# An antibody Fv against the ribonuclease P protein component

The starting design is an antibody Fv modelled against the ribonuclease P protein component from Verrucomicrobiota. All structures and binding effects described here are computed, not measured.

Target sequence: MRLSRKHSMTQRSQFHGVRKNGRSKAGRFLILSTLEDEALPHPMVGFITTRKVGKAHDRNLLRRRFRAILQRHGDELANPRRYLVTIPRRGAADASFAELEKDWLKQARRLGLLDSE

Starting design: VH: QVQLVESGGGVVRPGRSLRLSCAASGFTFSSYSMNWVRQAPGKGLEWVAYIGDKGKFKYYRDSVKGRFTISRDDSKNTLYLQMNSLRTEDTAVYYCARINNDDEEYDFITAGMDVWGLGTTVTVSS VL: DIVMTQSPLSLSVTPGEPASISCRSSQSLLDNTGLIWLDWYLQKPGHSPQLLIYLLSKRFSGVPDRFSGSGSGTEYTLKISRVEAEDVGVYYCMQDLQTTDTFGQGTKLEIK

This is the structural model for those sequences.
């Protein structure tokens, strides 16, 4: 799946809505949160980072890695009309891309986000 | 200076309508989510309604849902509360409040009502 | 709705002495990111409310460091290390976890 600027959550009220009405699962390196919205034409993707996970460089690297994970797996979403928020936890900046991807997929399956085979 | 000023309060009979306004100045209004909070005479604070920074997300306390409508006009830097079918229990001072979005530690976290207006009084009596 | 219960409802304090105000929630205010969505507000006599503490323990800009917030589970505390005359008013806790925000009933602080 190709992600562009139109897929990015840029409004604080979107994050507020996912926090208040959404569902989430926590993994070793990340928390994945989601909220369905039938008015969306495509997924909306957001990241919440804190200084606890690293300095600005580390947080930017994590955002790029999670965007890459979403691009690799976005076509596997059973319902693409949703918000998806990824929240890195302490230690995420030191994890490998493969470790982050494995954790992301595990939480996505726990939330029932992916097509089953 | 950052300021919120409410207006439009008054004395009305039950079943009537009022529209409250909240004029914002000294900050970029379109960047902030907003609340209405009320306080009945001699009582505590009660949240009434929320509107997101783009006007899409709106939430209401159950007792006003269907009667009150929160809205915003960013070109006028003004928040509104349309209050229909007013009841005696709606009697209160009504405050508009700005939700803080300026925290160095957390990206995209909004927490705390950091700016409050002076309030406008609504009295609903027969 | 999450019920917020404050205690005491009224408090008389000698200037310079500490004060402590408790707030209990009917369920945990901890979200999935590890944040606790609990605010403290002060309403001085004749004034609008003002923010003191947000996200459990973060002091809002300009709030003196004699104010501190803490807690865990469903129990939260606002502490004032040395009460001053300007601290008189009604203190409210508020939860911001769910779409319906709710306040405690308020704690009136007076000077002896």

Numbering is sequential along each chain. Binder residues are labelled heavy or light, and all others belong to the target.

CDR-H2 lies along the target helix bearing Ser13, His16 and Asn21. CDR-H3 covers Arg12 and Phe15 and reaches Thr49 and Arg63, while the light chain meets Arg19, Lys20 and the neighbouring strands. Each variant is made from and compared with the incumbent, the best design so far.

## CDR-H2 at His16 and Ser13

Heavy Y50L replaces a tyrosine that rests against His16. Predicted binding is weaker. The variant cannot be placed reliably, but leucine may be a poor substitute for a flat ring beside histidine.

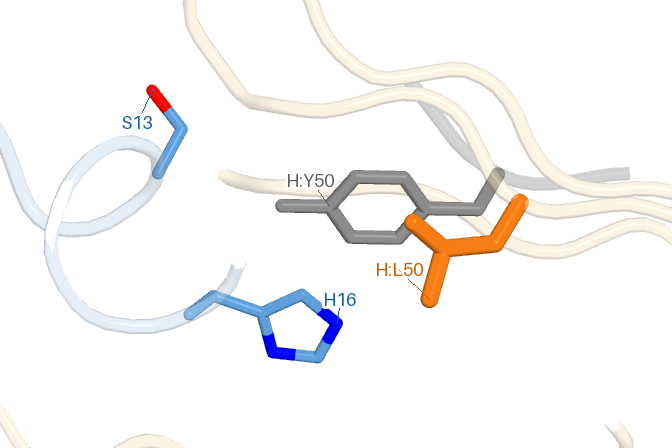
Heavy Y50L near target Ser13 and His16, with the old side chain gray, the new one orange and target residues blue. Dashes in these pictures mark polar contacts in a single prediction; the text follows the consensus of the predictions, so the two can differ.

Heavy Y50T puts a small polar residue at the same His16 contact. Predicted affinity falls sharply. The binding geometry is again uncertain; threonine plausibly preserves even less of the ring's packing than leucine does.

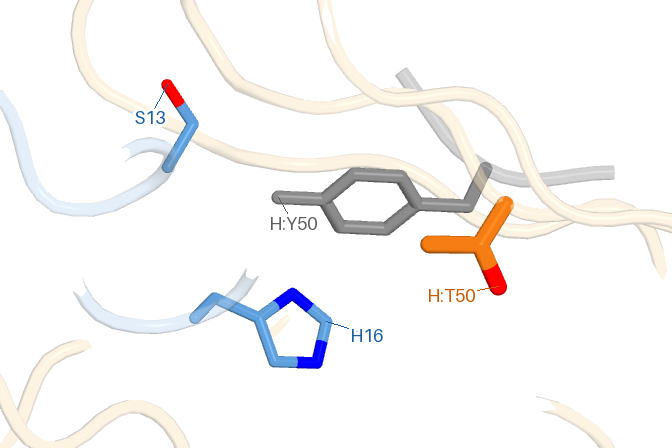
Heavy Y50T near target Ser13 and His16.

Heavy D53L exchanges an aspartate that hydrogen-bonds to Ser13. The variant is a far poorer predicted binder, and the starting design remains the incumbent. No dependable structure emerges, though the inability of a leucine side chain to hydrogen-bond is a likely cause.

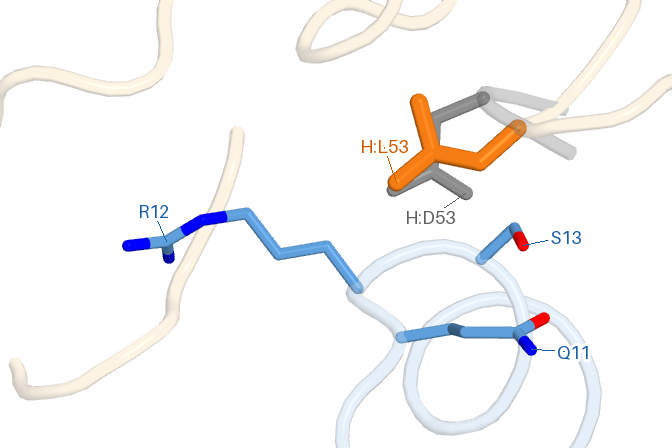
Heavy D53L, overlaid on the earlier design's pose, with target Gln11, Arg12 and Ser13.

## CDR-L1 at the target strands

Light N32I alters an asparagine that hydrogen-bonds to Ser24 and lies against Ile31. Predicted binding is much stronger, and this variant becomes the incumbent. The isoleucine packs across Ser24, Lys25, Ala26 and Ile31, suggesting that this patch rewards nonpolar contact more than a hydrogen bond. Elsewhere, light Thr33 shifts from Ile87 to Ile31, and heavy Glu105 gains a salt bridge to Lys52.

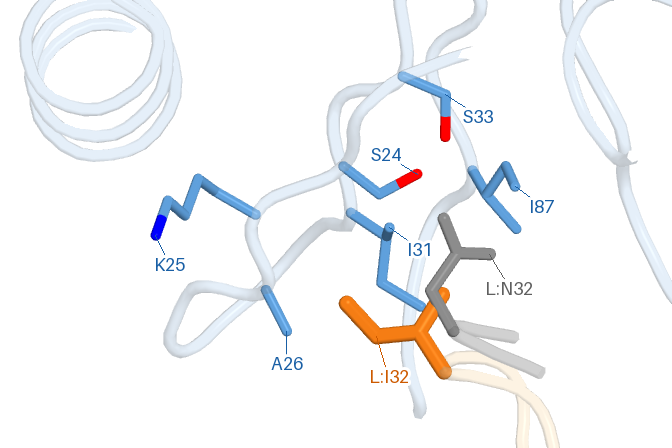
Light N32I with target Ser24, Lys25, Ala26 and Ile31.

## The helix from Arg12 to Asn21

Heavy Y59H replaces a tyrosine hydrogen-bonded to Asn21. The change is predicted to be strongly deleterious. Histidine keeps a bond to Asn21, while heavy Phe57 trades contact with Gln14 for Leu35. These modest differences do not explain so large a loss.

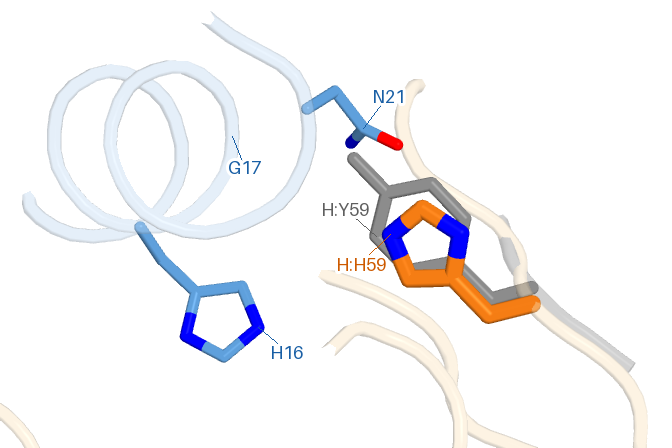
Heavy Y59H with target His16, Gly17 and Asn21.

Heavy G52A/D53Q is combined with light W37Y. In the incumbent, the glycine grazes Ser13, the aspartate hydrogen-bonds to Ser13 and the Arg12 backbone, and the tryptophan lies against Arg19. Predicted affinity falls steeply. With no reliable placement, the cause is unresolved: crowding near Ser13, altered hydrogen bonding and a smaller ring against Arg19 could each contribute.

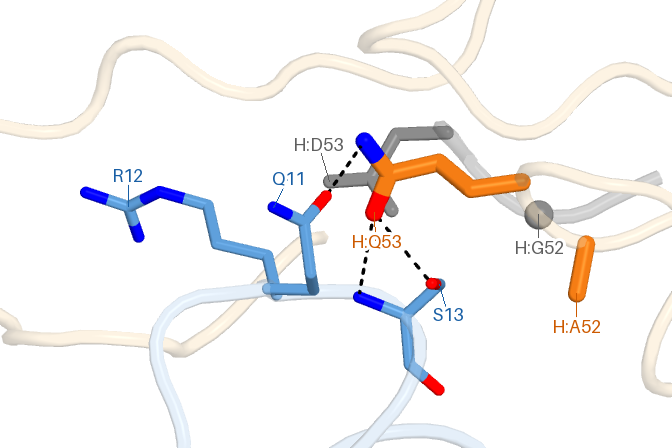
Heavy G52A/D53Q with target Gln11, Arg12 and Ser13.

## CDR-H3 and neighbouring loops

Heavy E105H and light D101V together remove two acidic groups. The glutamate has a salt bridge to Lys52 and a backbone hydrogen bond to Thr50, and the aspartate pairs with Lys20. Predicted affinity rises, and both changes are carried forward. The histidine only brushes Thr49 and Thr50, as the valine does Lys20. Among other shifts, heavy Asp103 gains a salt bridge to Arg12, heavy Asp53 bonds to the Ser13 backbone and heavy Tyr106 reaches Ile48, while heavy Asn101 loses a backbone bond to Arg12. The benefit may therefore be indirect, and neither change can be credited alone.

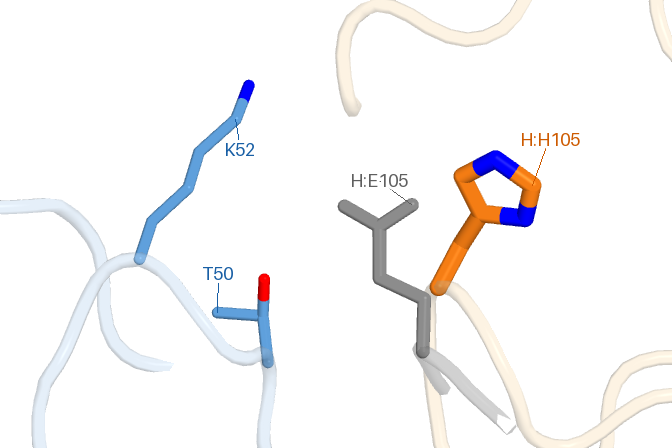
Heavy E105H with target Thr50 and Lys52.

Heavy Y106L/F108D replaces two aromatics: a tyrosine contacting Ile48, Thr50 and Ile87, and a phenylalanine contacting Arg12 and Phe15. The pair is expected to hurt binding badly. The leucine finds no lasting partner, the aspartate retains only Phe15, and heavy Asp107 loses its backbone pairing with Thr49. Lost aromatic surface and a charge beside nonpolar Phe15 are plausible causes.

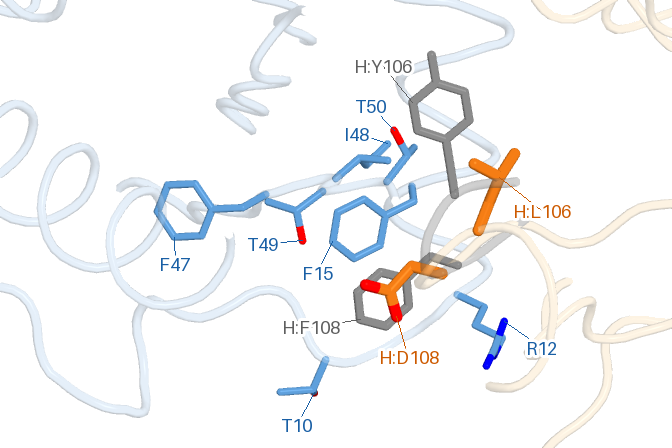
Heavy Y106L/F108D with target Arg12, Phe15, Ile48, Thr49 and Thr50.

Heavy F108Y adds a hydroxyl to the ring against Arg12 and Phe15, while light L97F enlarges a leucine at the fringe of Arg19 and Lys20. The combination is predicted to be neutral, so the incumbent stands. The tyrosine keeps both contacts, and light Phe97 makes a backbone hydrogen bond to Lys20. Either ring appears adequate at heavy position 108.

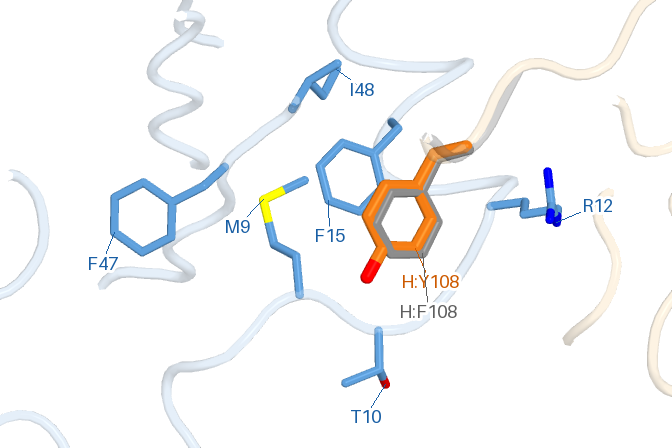
Heavy F108Y with target Arg12, Phe15 and nearby residues.

Heavy K54G/H105E/Y106D removes a lysine resting on Gln11, restores glutamate in place of the histidine near Thr49 and Thr50, and replaces the tyrosine on Ile48, Thr50 and Ile87. This variant is a better predicted binder and takes over as incumbent. Heavy Asp106 forms a salt bridge with Arg63, whereas the glycine scarcely meets Gln11 and the glutamate has no persistent contact. Heavy Asp53 gains packing with Gln11 and a backbone bond to Ser13, although heavy Asp107 loses its bonds to Thr49. The new charge pair and a closer CDR-H2 fit may outweigh the losses, but their contributions cannot be separated.

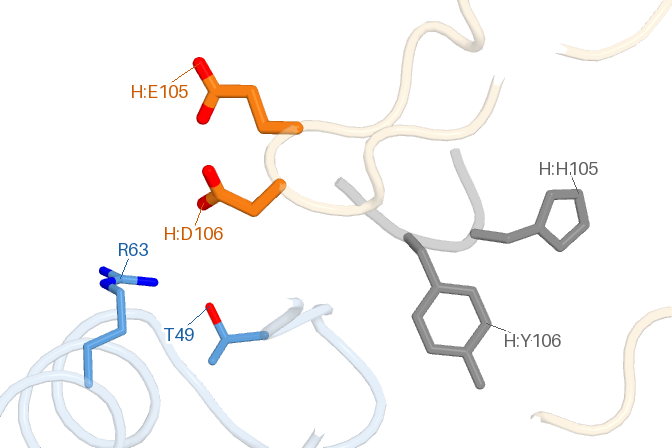
Heavy H105E/Y106D with target Thr49 and Arg63, the old binder overlaid on the new pose.

## The light chain around Arg19 and Lys20

Light D96Y changes an aspartate that has a salt bridge to Lys20 and backbone hydrogen bonds to Arg19 and Lys20. Predicted binding is essentially unchanged, and the change is not kept. The tyrosine retains the backbone bond to Lys20 and leans on His16, which perhaps offsets the lost charge pair.

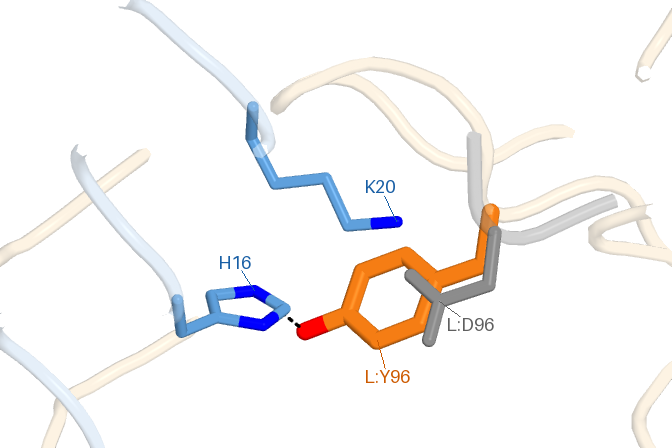
Light D96Y with target His16 and Lys20.

Light L97W puts a large ring where leucine skims Arg19 and Lys20. Predicted affinity holds about level, leaving the incumbent in place. The tryptophan makes only marginal contact with Lys20, so this side chain probably contributes little to the interface.

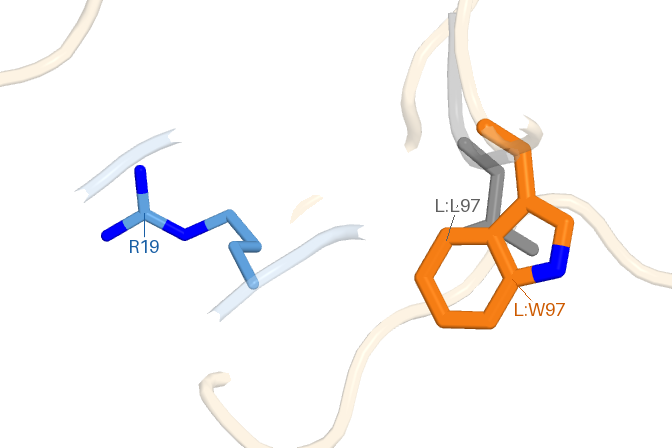
Light L97W with target Arg19.

Light I32F replaces the isoleucine lying across Ser24, Lys25, Ala26 and Ile31. The result is a poorer predicted binder. The ring keeps Ser24 and Ile31 and reaches Arg19, Ser33 and Ile87, but leaves Lys25 and Ala26, and light Asp96 loses its backbone bond to Lys20. A compact branched shape seems to suit this patch better than a broad ring.

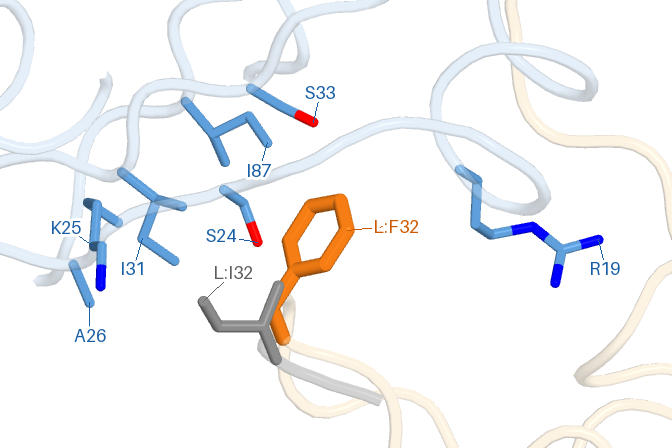
Light I32F with target Arg19, Ser24, Lys25, Ala26, Ile31, Ser33 and Ile87.

Heavy T110S accompanies light D31R/T33S. Heavy Thr110 sits against Arg12, while light Asp31 has glancing contact with Arg19, and light Thr33 with Ile31 and Ile87. Predicted binding is far weaker. Both serines make little contact, and light Ile32 loses Lys25. The new arginine packs against Arg19 and bonds to its backbone, yet also brings like charges together. That repulsion, reduced packing at Arg12, or both may be responsible.

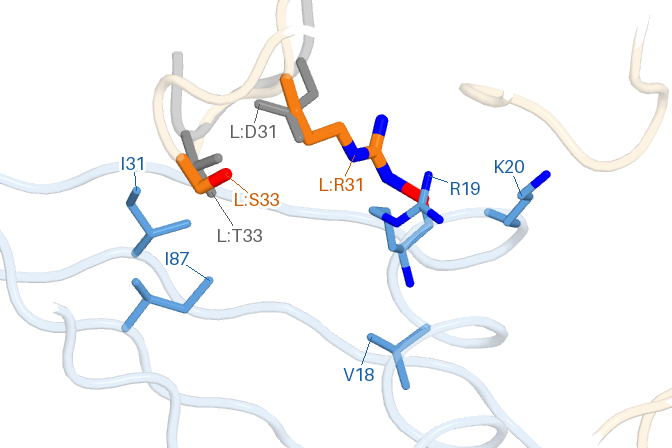
Light D31R/T33S with target Arg19, Lys20, Ile31 and Ile87.

## The heavy chain from Gln11 to His16

Heavy Y50G/G54N/D102Q removes the tyrosine that both packs against and hydrogen-bonds to His16, and alters a glycine and an aspartate that just reach Gln11 and Arg12, respectively. The set is predicted to be highly deleterious. Heavy Gly50 and heavy Gln102 hold no stable contacts. The asparagine engages Gln11 and Ser13, but heavy Asp53 gives up contacts there, and heavy Ile109 loses a backbone bond to Arg12. A cost from removing the tyrosine would fit the earlier single changes, although the other two may add to it.

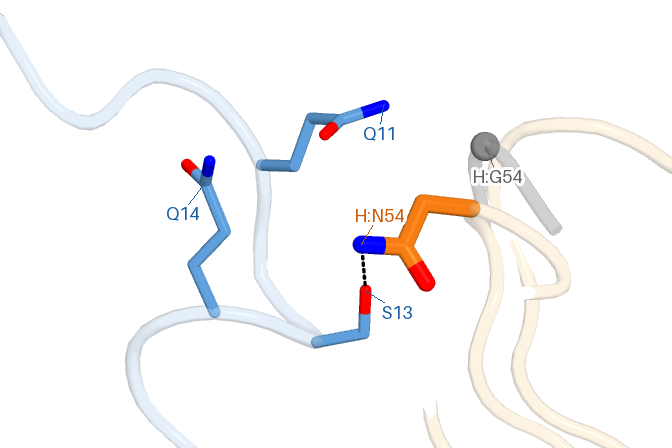
Heavy G54N with target Gln11, Ser13 and Gln14.

## The interface as a whole

The best design carries heavy K54G/Y106D and light N32I/D101V, with heavy Glu105 as at the start. It is a far better predicted binder than the starting design, and its interface is modelled with confidence.

Best design: VH: QVQLVESGGGVVRPGRSLRLSCAASGFTFSSYSMNWVRQAPGKGLEWVAYIGDGGKFKYYRDSVKGRFTISRDDSKNTLYLQMNSLRTEDTAVYYCARINNDDEEDDFITAGMDVWGLGTTVTVSS VL: DIVMTQSPLSLSVTPGEPASISCRSSQSLLDITGLIWLDWYLQKPGHSPQLLIYLLSKRFSGVPDRFSGSGSGTEYTLKISRVEAEDVGVYYCMQDLQTTVTFGQGTKLEIK

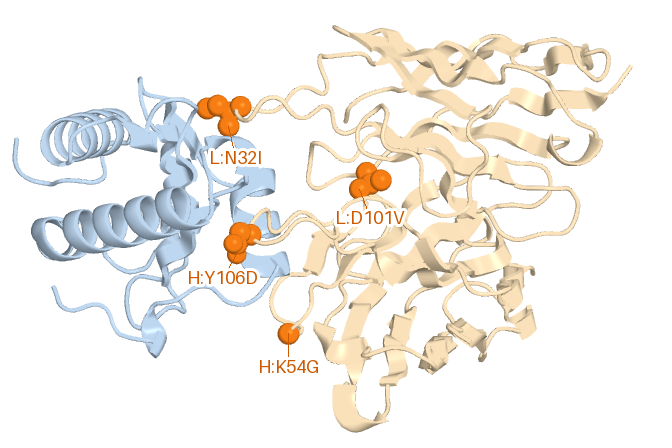
The whole final complex, with the target pale blue, the binder pale orange and side chains that differ from the start as orange spheres.

The predictions favor a binder that covers the helix from Arg12 to Asn21 with aromatic rings and well-placed polar groups. In CDR-H2, this means heavy Tyr50 against His16, heavy Asp53 bonded around Ser13 and heavy Tyr59 at Asn21. Evidence from combined changes also supports an aromatic at heavy position 108 against Phe15 and, more tentatively, heavy Thr110 on Arg12 and light Trp37 on Arg19. Heavy Lys56, paired with Asp37, and heavy Phe57, packed between the helix and Tyr83, are untested parts of the modelled interface.

On the strands, the predictions favor a compact hydrophobic residue at light position 32, where isoleucine gives the only gain traceable to a single change. An acid at heavy position 106 facing Arg63, heavy Gly54 and light Val101 are favored only as parts of combinations, while light positions 96 and 97 tolerate aromatics. The changes to avoid, for predicted affinity, are smaller residues in place of heavy Tyr50 or heavy Tyr59, loss of heavy Asp53, a bulky ring at light position 32 and, less certainly, an acid beside Phe15 or a positive charge beside Arg19.